Design review of a nanobody against an mRNA interferase

This site on an mRNA interferase from the Terrabacteria group mixes charged groups and hydroxyls with exposed hydrophobic side chains. The chemical problem is to cover the nonpolar surface while giving partners to the polar groups that lose their water. All structures and outcomes described here are computed predictions, not measurements, and real binding may differ.

Target sequence: MNVKRGELYYADLSDGVGSEQSGIRPVIIIQNDYGNRYSTTTIVSPLTSSKKKRMPTHILIHSRDELKGNSIALLEQMRTIDKVRLIKKIGELTPEEMKKINKCIKISLNV

Starting nanobody sequence: QLQLQESGPGLVKPSETLSLTCTVSGGPLFGVLVYLSWIRQPPGKGLEWIGHINYNGNAFYNPSLENRVTISVDTSKNQFSLKLSSVTAADTAVYYCARIEYNPLTDSKIEYRGQGTLVTVSS

Folding the sequences together gives this model.
Amino acid sequence: MNVKRGELYYADLSDGVGSEQSGIRPVIIIQNDYGNRYSTTTIVSPLTSSKKKRMPTHILIHSRDELKGNSIALLEQMRTIDKVRLIKKIGELTPEEMKKINKCIKISLNV
Amino acid sequence: QLQLQESGPGLVKPSETLSLTCTVSGGPLFGVLVYLSWIRQPPGKGLEWIGHINYNGNAFYNPSLENRVTISVDTSKNQFSLKLSSVTAADTAVYYCARIEYNPLTDSKIEYRGQGTLVTVSS
């Protein structure tokens, strides 16, 4: 499966525990495209529509394509998944949105 | 209204394979936002997740069972199945099938569960 950084997918995150985002939900591909091309895994950030106290690692993602309604991306919950967990591509982020994503990743990892 | 019904033998001999089928009626079996799942409840214990299968046909299993379990789908019959090999008395339980439909935009889900079927592993 060919995935690109900035694409949105529904993913099977059924193995989540506790406060981890779990179930079938949208995710953003955030792994670099070298990794995306050559690895069986990728790195994603989950989206949620649940009310959450806003954190500097959260980004509002507006509806687009097959993503119905607005969602919040939780960059503090980025995780590696096997690509077999990806179900369907549902859209993608703009370069401007990805700049905001990059900032939140730096905050999450203190880099 | 969508309904699930388990079927299969209620008695299985040790070392043999437990085989159950879940028939879904009143609606579609599957969809992009749907898991098809098997769970069980051993006597006097809580519910134990066995595994599920997603729309792409990828199955995920409880690690304690993964060497012995297979979940499969037959869309032509609106059914999905469980096979659990090499059973012992510890596999005696009420077995439930479930269809879980997620709405990730509201962080909600709807679960349809069968009434359950007792499977006893005994000589």
């Amino acid at each position: 499966m060919n995935v690109k950084r900035g694409e949105l997918y529904y993913a099977d995150l059924s193995d989540g525990v506790g406060s981890e985002q779990s179930g079938i939900r949208p995710v953003i591909i955030i792994q670099n495209d070298y990794g995306n091309r050559y690895s069986t895994t990728t790195i994603v950030s989950p989206l949620t529509s649940s009310k959450k106290k806003r954190m500097p690692t959260h980004i509002l993602i507006h509806s687009r394509d097959e993503l119905k309604g607005n969602s919040i991306a939780l960059l503090e919950q980025m995780r590696t998944i096997d690509k077999v967990r990806l179900i369907k591509k549902i859209g993608e982020l703009t370069p401007e949105e990805m700049k905001k994503i990059n900032k939140c990743i730096k905050i999450s990892l203190n880099v | 209204q969508l309904q699930l019904q388990e079927s299969g033998p209620g008695l299985v001999k040790p070392s043999e394979t437990l085989s159950l089928t879940c028939t879904v009626s009143g609606g579609p079996l599957f969809g992009v936002l749907v898991y098809l799942s098997w769970i069980r409840q051993p006597p006097g214990k809580g519910l134990e997740w066995i595994g599920h299968i997603n729309y792409n046909g990828n199955a995920f299993y409880n690690p304690s069972l993964e060497n012995r379990v297979t979940i499969s789908v037959d869309t032509s019959k609106n059914q999905f199945s469980l096979k659990l090999s090499s059973v012992t008395a510890a596999d005696t339980a009420v077995y439930y099938c479930a269809r879980i439909e997620y709405n990730p935009l509201t962080d909600s889900k709807i679960e349809y569960r069968g009434q359950g079927t007792l499977v006893t592993v005994s000589s």

Residues are numbered sequentially along each chain, not by an antibody scheme. In the starting model, the binder's CDR1 and CDR2 loops meet target Tyr10, Asp12, Ser14 and the stretch from Val84 to Ile87. CDR3 lies along target Gly23 to Pro26 and Thr48 to Ser50. Each step makes one mutation in the parent, meaning the best design so far, and is compared with it.

In silico, the Asp107Ala variant's affinity declines relative to the parent. In CDR3, Asp107 forms a salt bridge with target Arg25 and hydrogen bonds with Thr48 and Ser50. Alanine gives these up and rests against target Ser49. The pose also shifts, and binder Tyr35 loses its hydrogen bond to target Asp12, so the cost may not be purely local.

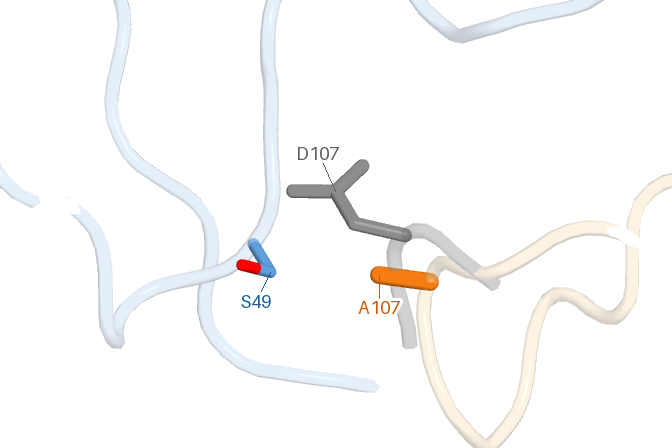
Asp107Ala near target Ser49, with the old binder laid onto the new pose, the old side chain gray, the new one orange and the target blue. Here and below, any dashes link polar atoms that lie close in one sampled model; only those that persist from model to model count as bonds in the text.

When you put Asp107Ile into the binder, predicted affinity for the target falls. Isoleucine only grazes target Arg25, and binder Tyr35 loses contact with target Asp12 and Ser14. Hydrophobic bulk appears to be a poor substitute for a carboxylate among these polar groups.

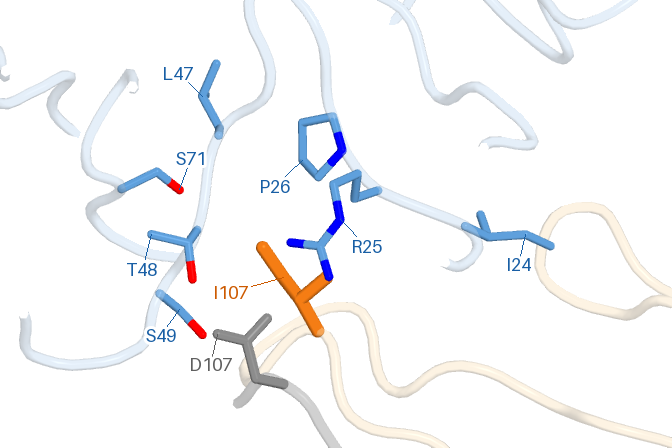
Asp107Ile with target residues including Arg25, Thr48 and Ser49.

Binding with Thr106Val is predicted to hold. Either side chain at this CDR3 position makes only glancing contact with target Ser49, so the hydroxyl probably contributes little. The hydrogen bond from binder Tyr35 to target Asp12 disappears here too, without evident cost. With no gain, the parent keeps threonine.

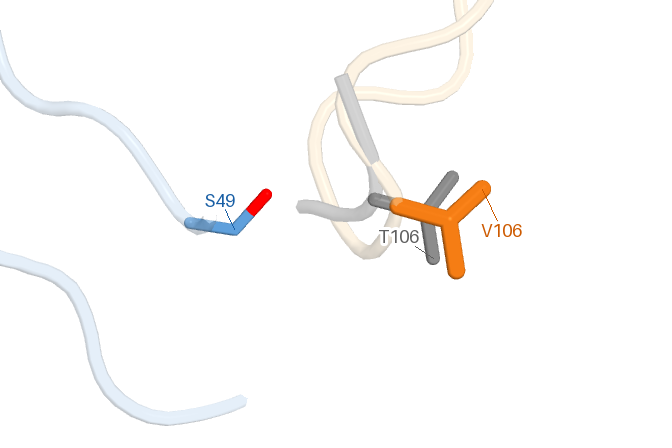
Thr106Val beside target Ser49.

The Asp107Thr variant's computed affinity drops below the parent's. Threonine is polar, but it only brushes target Arg25 and does not reproduce the bonds to Thr48 and Ser50. Among other changes, binder Pro104 loses its backbone hydrogen bond to target Ser49. Polarity without charge seems insufficient, and the starting design remains the parent.

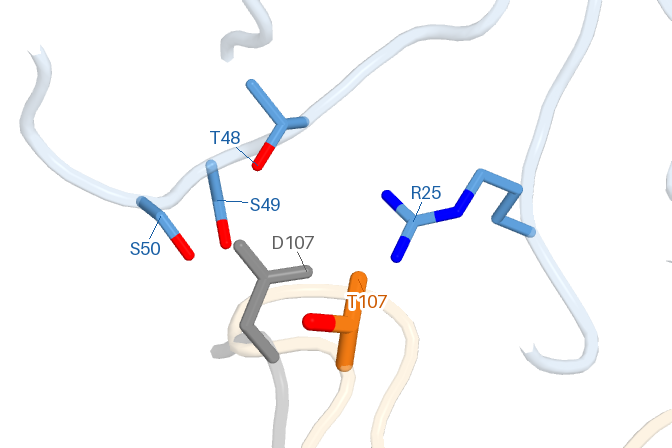
Asp107Thr with target Arg25, Thr48, Ser49 and Ser50.

When you put Pro104Thr into CDR3, modelled affinity rises. Proline lies against target Tyr10 and Pro26, while threonine keeps the Pro26 contact and the backbone hydrogen bond to target Ser49. No new contact explains the gain, though removing the proline ring may let the loop settle more comfortably. This variant becomes the parent.

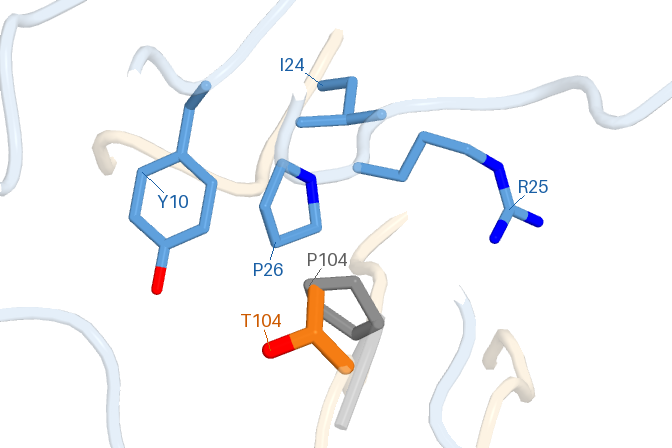
Pro104Thr with target Tyr10, Ile24, Arg25 and Pro26.

Predicted binding with Phe60Asp worsens sharply. The CDR2 phenylalanine covers target Val84 and Arg85 on a helix, whereas aspartate scarcely reaches Ser14 and Arg85. An acid near an arginine can look attractive, but no salt bridge forms. The likely cost is the lost ring, which can bury both valine and the nonpolar stem of arginine.

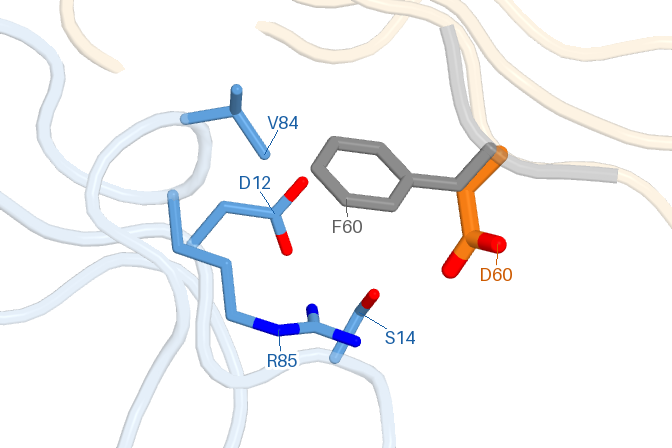
Phe60Asp with target Asp12, Ser14, Val84 and Arg85.

In silico, the Thr104Ser variant binds less well than the parent. Serine keeps the backbone bond to target Ser49 and adds a hydrogen bond to Tyr10, but loses the contact with Pro26. This suggests that threonine's methyl group is worth more than the added polar interaction, and Thr104 stays.

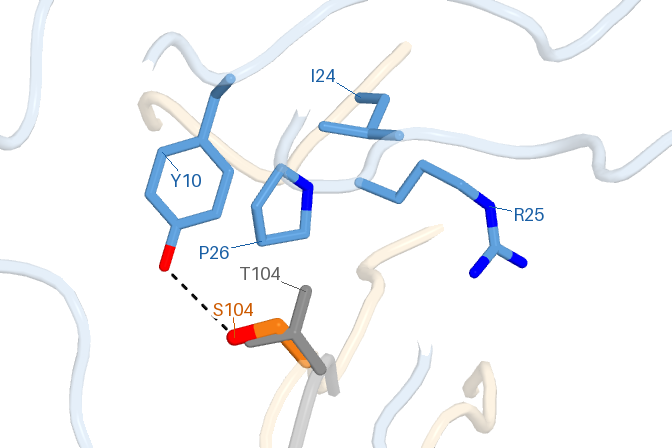
Thr104Ser with target Tyr10, Ile24, Arg25 and Pro26.

Putting Asn58Ser into CDR2 raises the expected affinity. Serine preserves the hydrogen bond to the backbone of target Val84 while giving up asparagine's packing against that residue. Nearby, binder Tyr55 gains contact with target Ile87, and binder Asn56 also bonds to the Val84 backbone. The shorter side chain may let its neighbors fit more closely. Ser58 joins Thr104 in the parent.

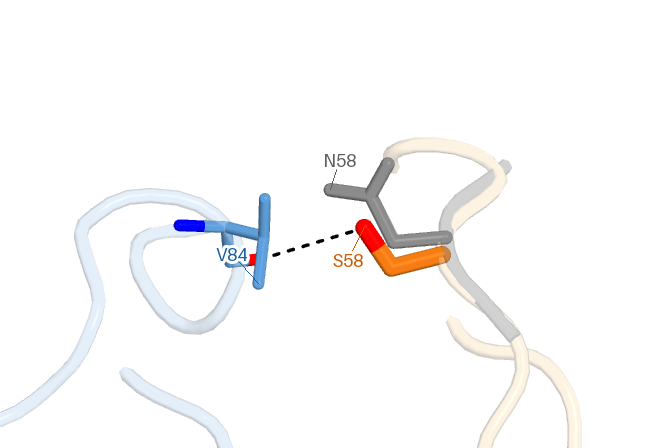
Asn58Ser beside target Val84.

Binding with Tyr102Ser is predicted to worsen greatly. In CDR3, the tyrosine lies over target Gly23 and Ile24. Serine still touches Ile24 and gains a hydrogen bond to its backbone, but leaves Gly23 uncovered. Glycine exposes a flat stretch of main chain that suits a ring, and the new bond apparently cannot make up for losing that cover.

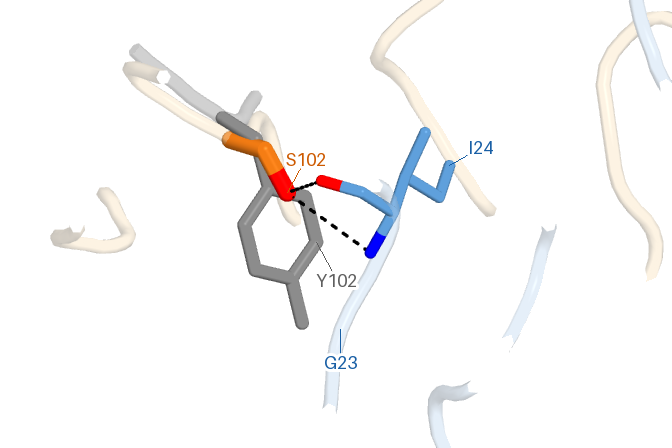
Tyr102Ser with target Gly23 and Ile24.

The Val32Phe variant's modelled affinity falls far below the parent's. Valine in CDR1 touches both target Tyr10 and Lys88, while phenylalanine retains only Lys88. In the binder's CDR2, Asn54 loses contact with target Ile87 and Asn56 loses its bond to target Val84. The ring is probably too large to fit without disturbing the adjacent loop.

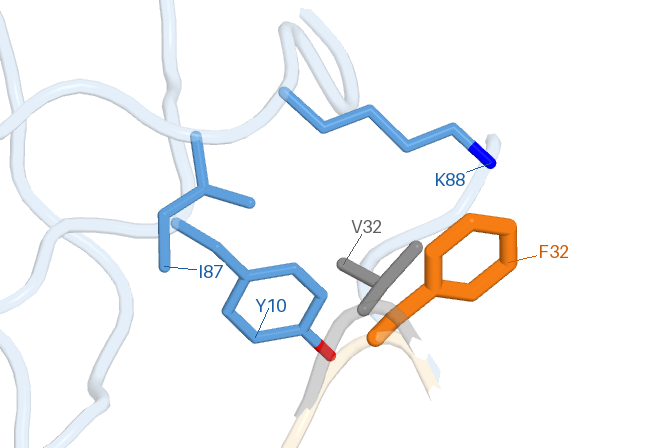
Val32Phe with target Tyr10, Ile87 and Lys88.

When you put Tyr55Arg into CDR2, predicted affinity falls. Arginine leans on target Ile87 as tyrosine does, but binder Asn54 loses its hold on target Asp12 and Ile87, and binder Val32 parts from target Lys88. Those losses seem to outweigh the contacts gained elsewhere with target Ser14 and the Ile87 backbone. The parent is unchanged.

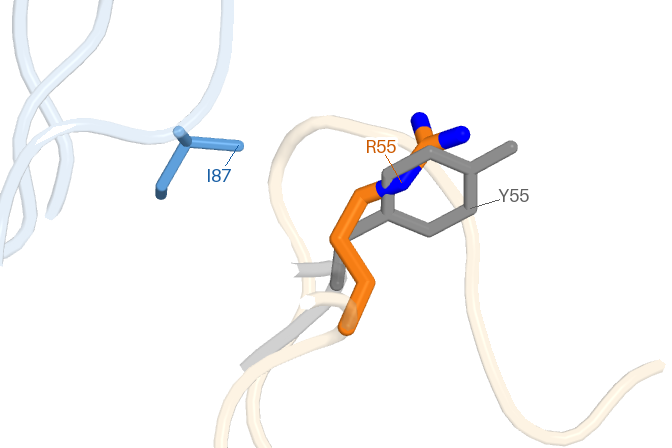
Tyr55Arg beside target Ile87.

Computed binding with Tyr35Gln improves. In the current parent, this CDR1 tyrosine only rests against target Ile24. Glutamine keeps that contact and hydrogen bonds to target Asp12 and Ser14. A flexible amide, able both to donate and to accept, plausibly suits this polar patch better than a rigid phenol. The gain comes despite the loss of the Tyr55 and Asn56 contacts that the binder acquired with Ser58. Gln35 is carried forward.

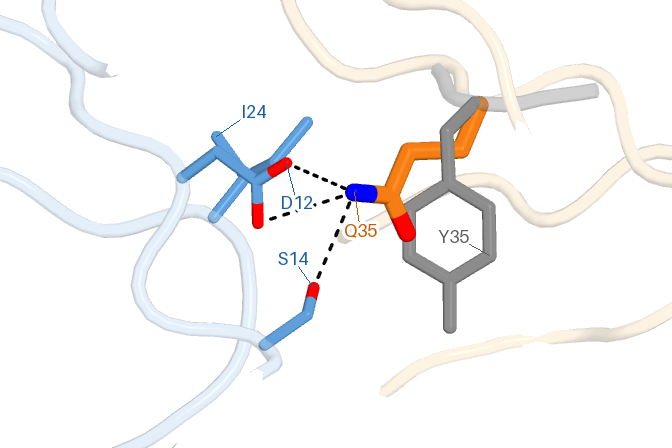
Tyr35Gln with target Asp12, Ser14 and Ile24.

In silico, the Tyr102Phe variant's affinity is on par with the parent's. Phenylalanine covers target Gly23 and Ile24 just as tyrosine does, which points to the ring as the useful part and the hydroxyl as dispensable. The parent retains tyrosine.

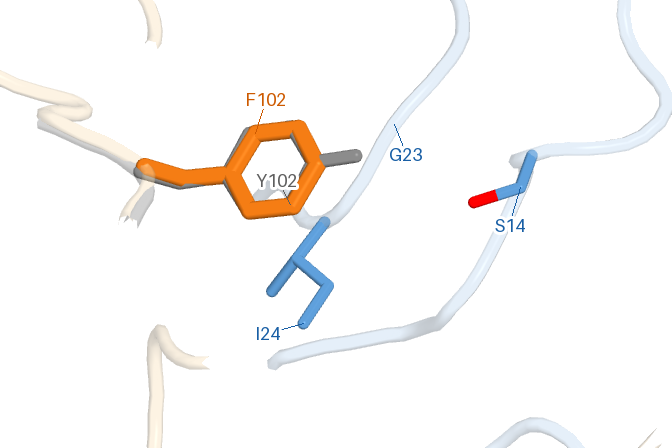
Tyr102Phe with target Ser14, Gly23 and Ile24.

When you put Asp107Arg into the binder, expected affinity falls steeply. A hydrogen bond to target Thr48 remains, but those to Ser49 and Ser50 go, and the salt bridge gives way to a positive charge close to target Arg25. Repulsion probably explains why this loss is larger than those seen with neutral replacements in the starting design.

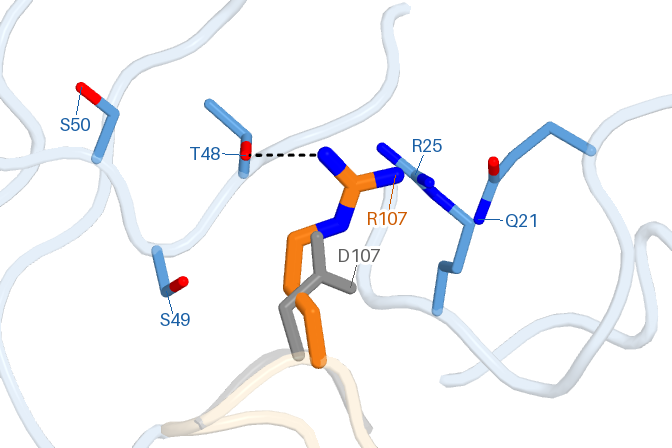
Asp107Arg with target Gln21, Arg25, Thr48, Ser49 and Ser50.

Modelled binding with Thr104Val holds. Valine keeps the contact with target Pro26 and the backbone bond to Ser49, and also reaches Tyr10. Since valine matches threonine while serine and proline each rank below it, a small beta-branched shape seems to matter more than a hydroxyl. Thr104 remains in the parent.

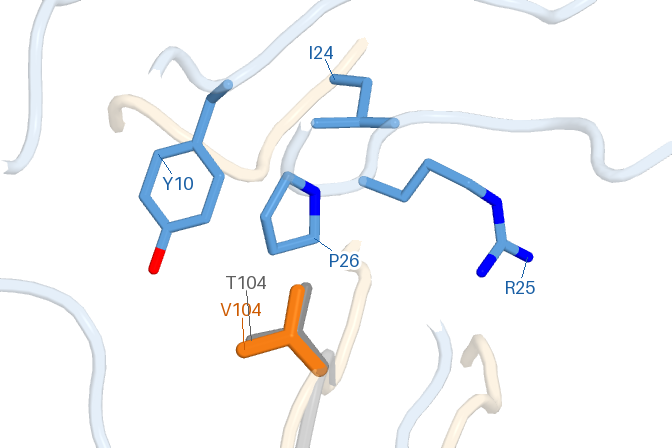
Thr104Val with target Tyr10, Ile24, Arg25 and Pro26.

The Tyr102Ser variant, now made in the parent carrying Gln35, declines in predicted affinity. This time serine makes no hydrogen bond and hardly meets target Ile24, and Gly23 is again uncovered. The penalty is milder than before, which the contacts do not explain, but both results support a ring at this position.

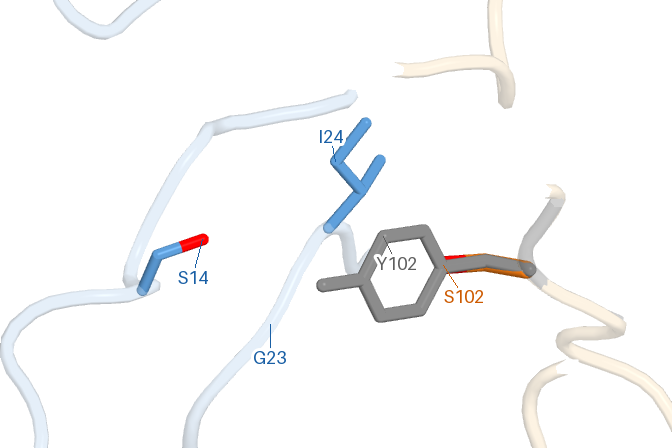
Tyr102Ser with target Ser14, Gly23 and Ile24.

When you put Asp107Glu into the binder, computed affinity holds. Glutamate preserves the salt bridge to target Arg25 and the hydrogen bond to Thr48. It lies along Thr48 to Ser50, bonding to Ser49 but no longer to Ser50. The charge therefore appears to matter more than side-chain length or the exact hydrogen-bond pattern. The parent keeps aspartate.

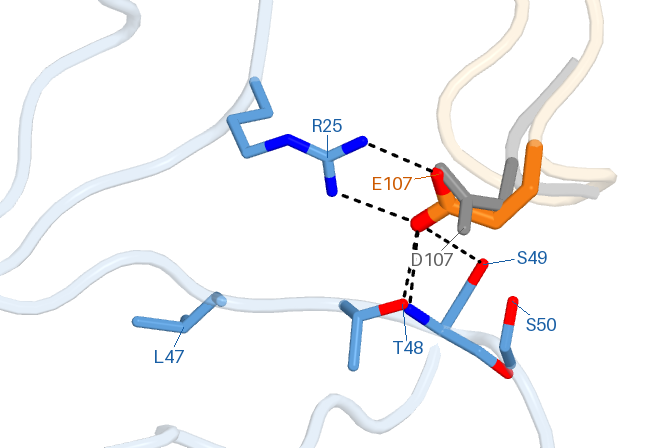
Asp107Glu with target Arg25, Leu47, Thr48, Ser49 and Ser50.

The best design in the series is Tyr35Gln/Asn58Ser/Pro104Thr. It is predicted to bind far better than the starting nanobody, and its interface is modelled with confidence.

Final sequence: QLQLQESGPGLVKPSETLSLTCTVSGGPLFGVLVQLSWIRQPPGKGLEWIGHINYNGSAFYNPSLENRVTISVDTSKNQFSLKLSSVTAADTAVYYCARIEYNTLTDSKIEYRGQGTLVTVSS

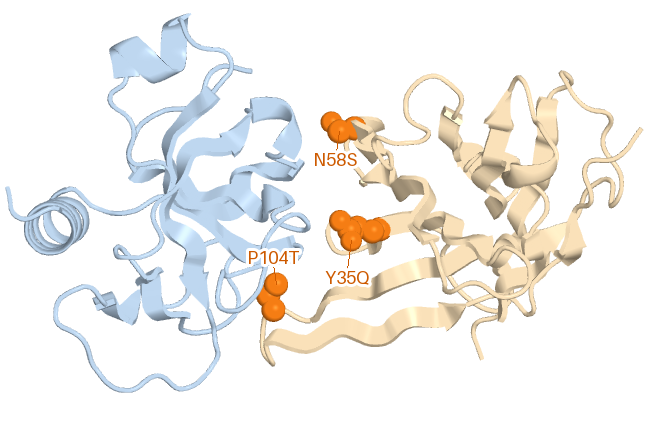
The final complex, with the target pale blue, the binder pale orange and the side chains of Tyr35Gln/Asn58Ser/Pro104Thr as orange spheres.

The predictions favor a binder anchored by an acid and by aromatic rings. Binder position 107 does best with aspartate or glutamate facing target Arg25. Position 102 takes tyrosine or phenylalanine over target Gly23 and Ile24. Phenylalanine at position 60 covers target Val84 and Arg85, although aspartate is the only alternative tested there.

Around these anchors, the models prefer modest side chains that fit their surroundings: glutamine at binder position 35 to bond with target Asp12 and Ser14, serine at 58 against the target's Val84 backbone, threonine or valine at 104 beside target Pro26, and valine at 32 against target Tyr10 and Lys88. Binder His52 and Asn54 also bond to target Asp12, but their importance is untested. Position 106 accepts threonine or valine equally.

The predictions argue against a neutral or, above all, a positive residue at binder position 107, and against phenylalanine at 32, arginine at 55 and aspartate at 60. They also disfavor shrinking 102 or 104 to serine, where even a new hydrogen bond does not appear to repay the lost nonpolar contact.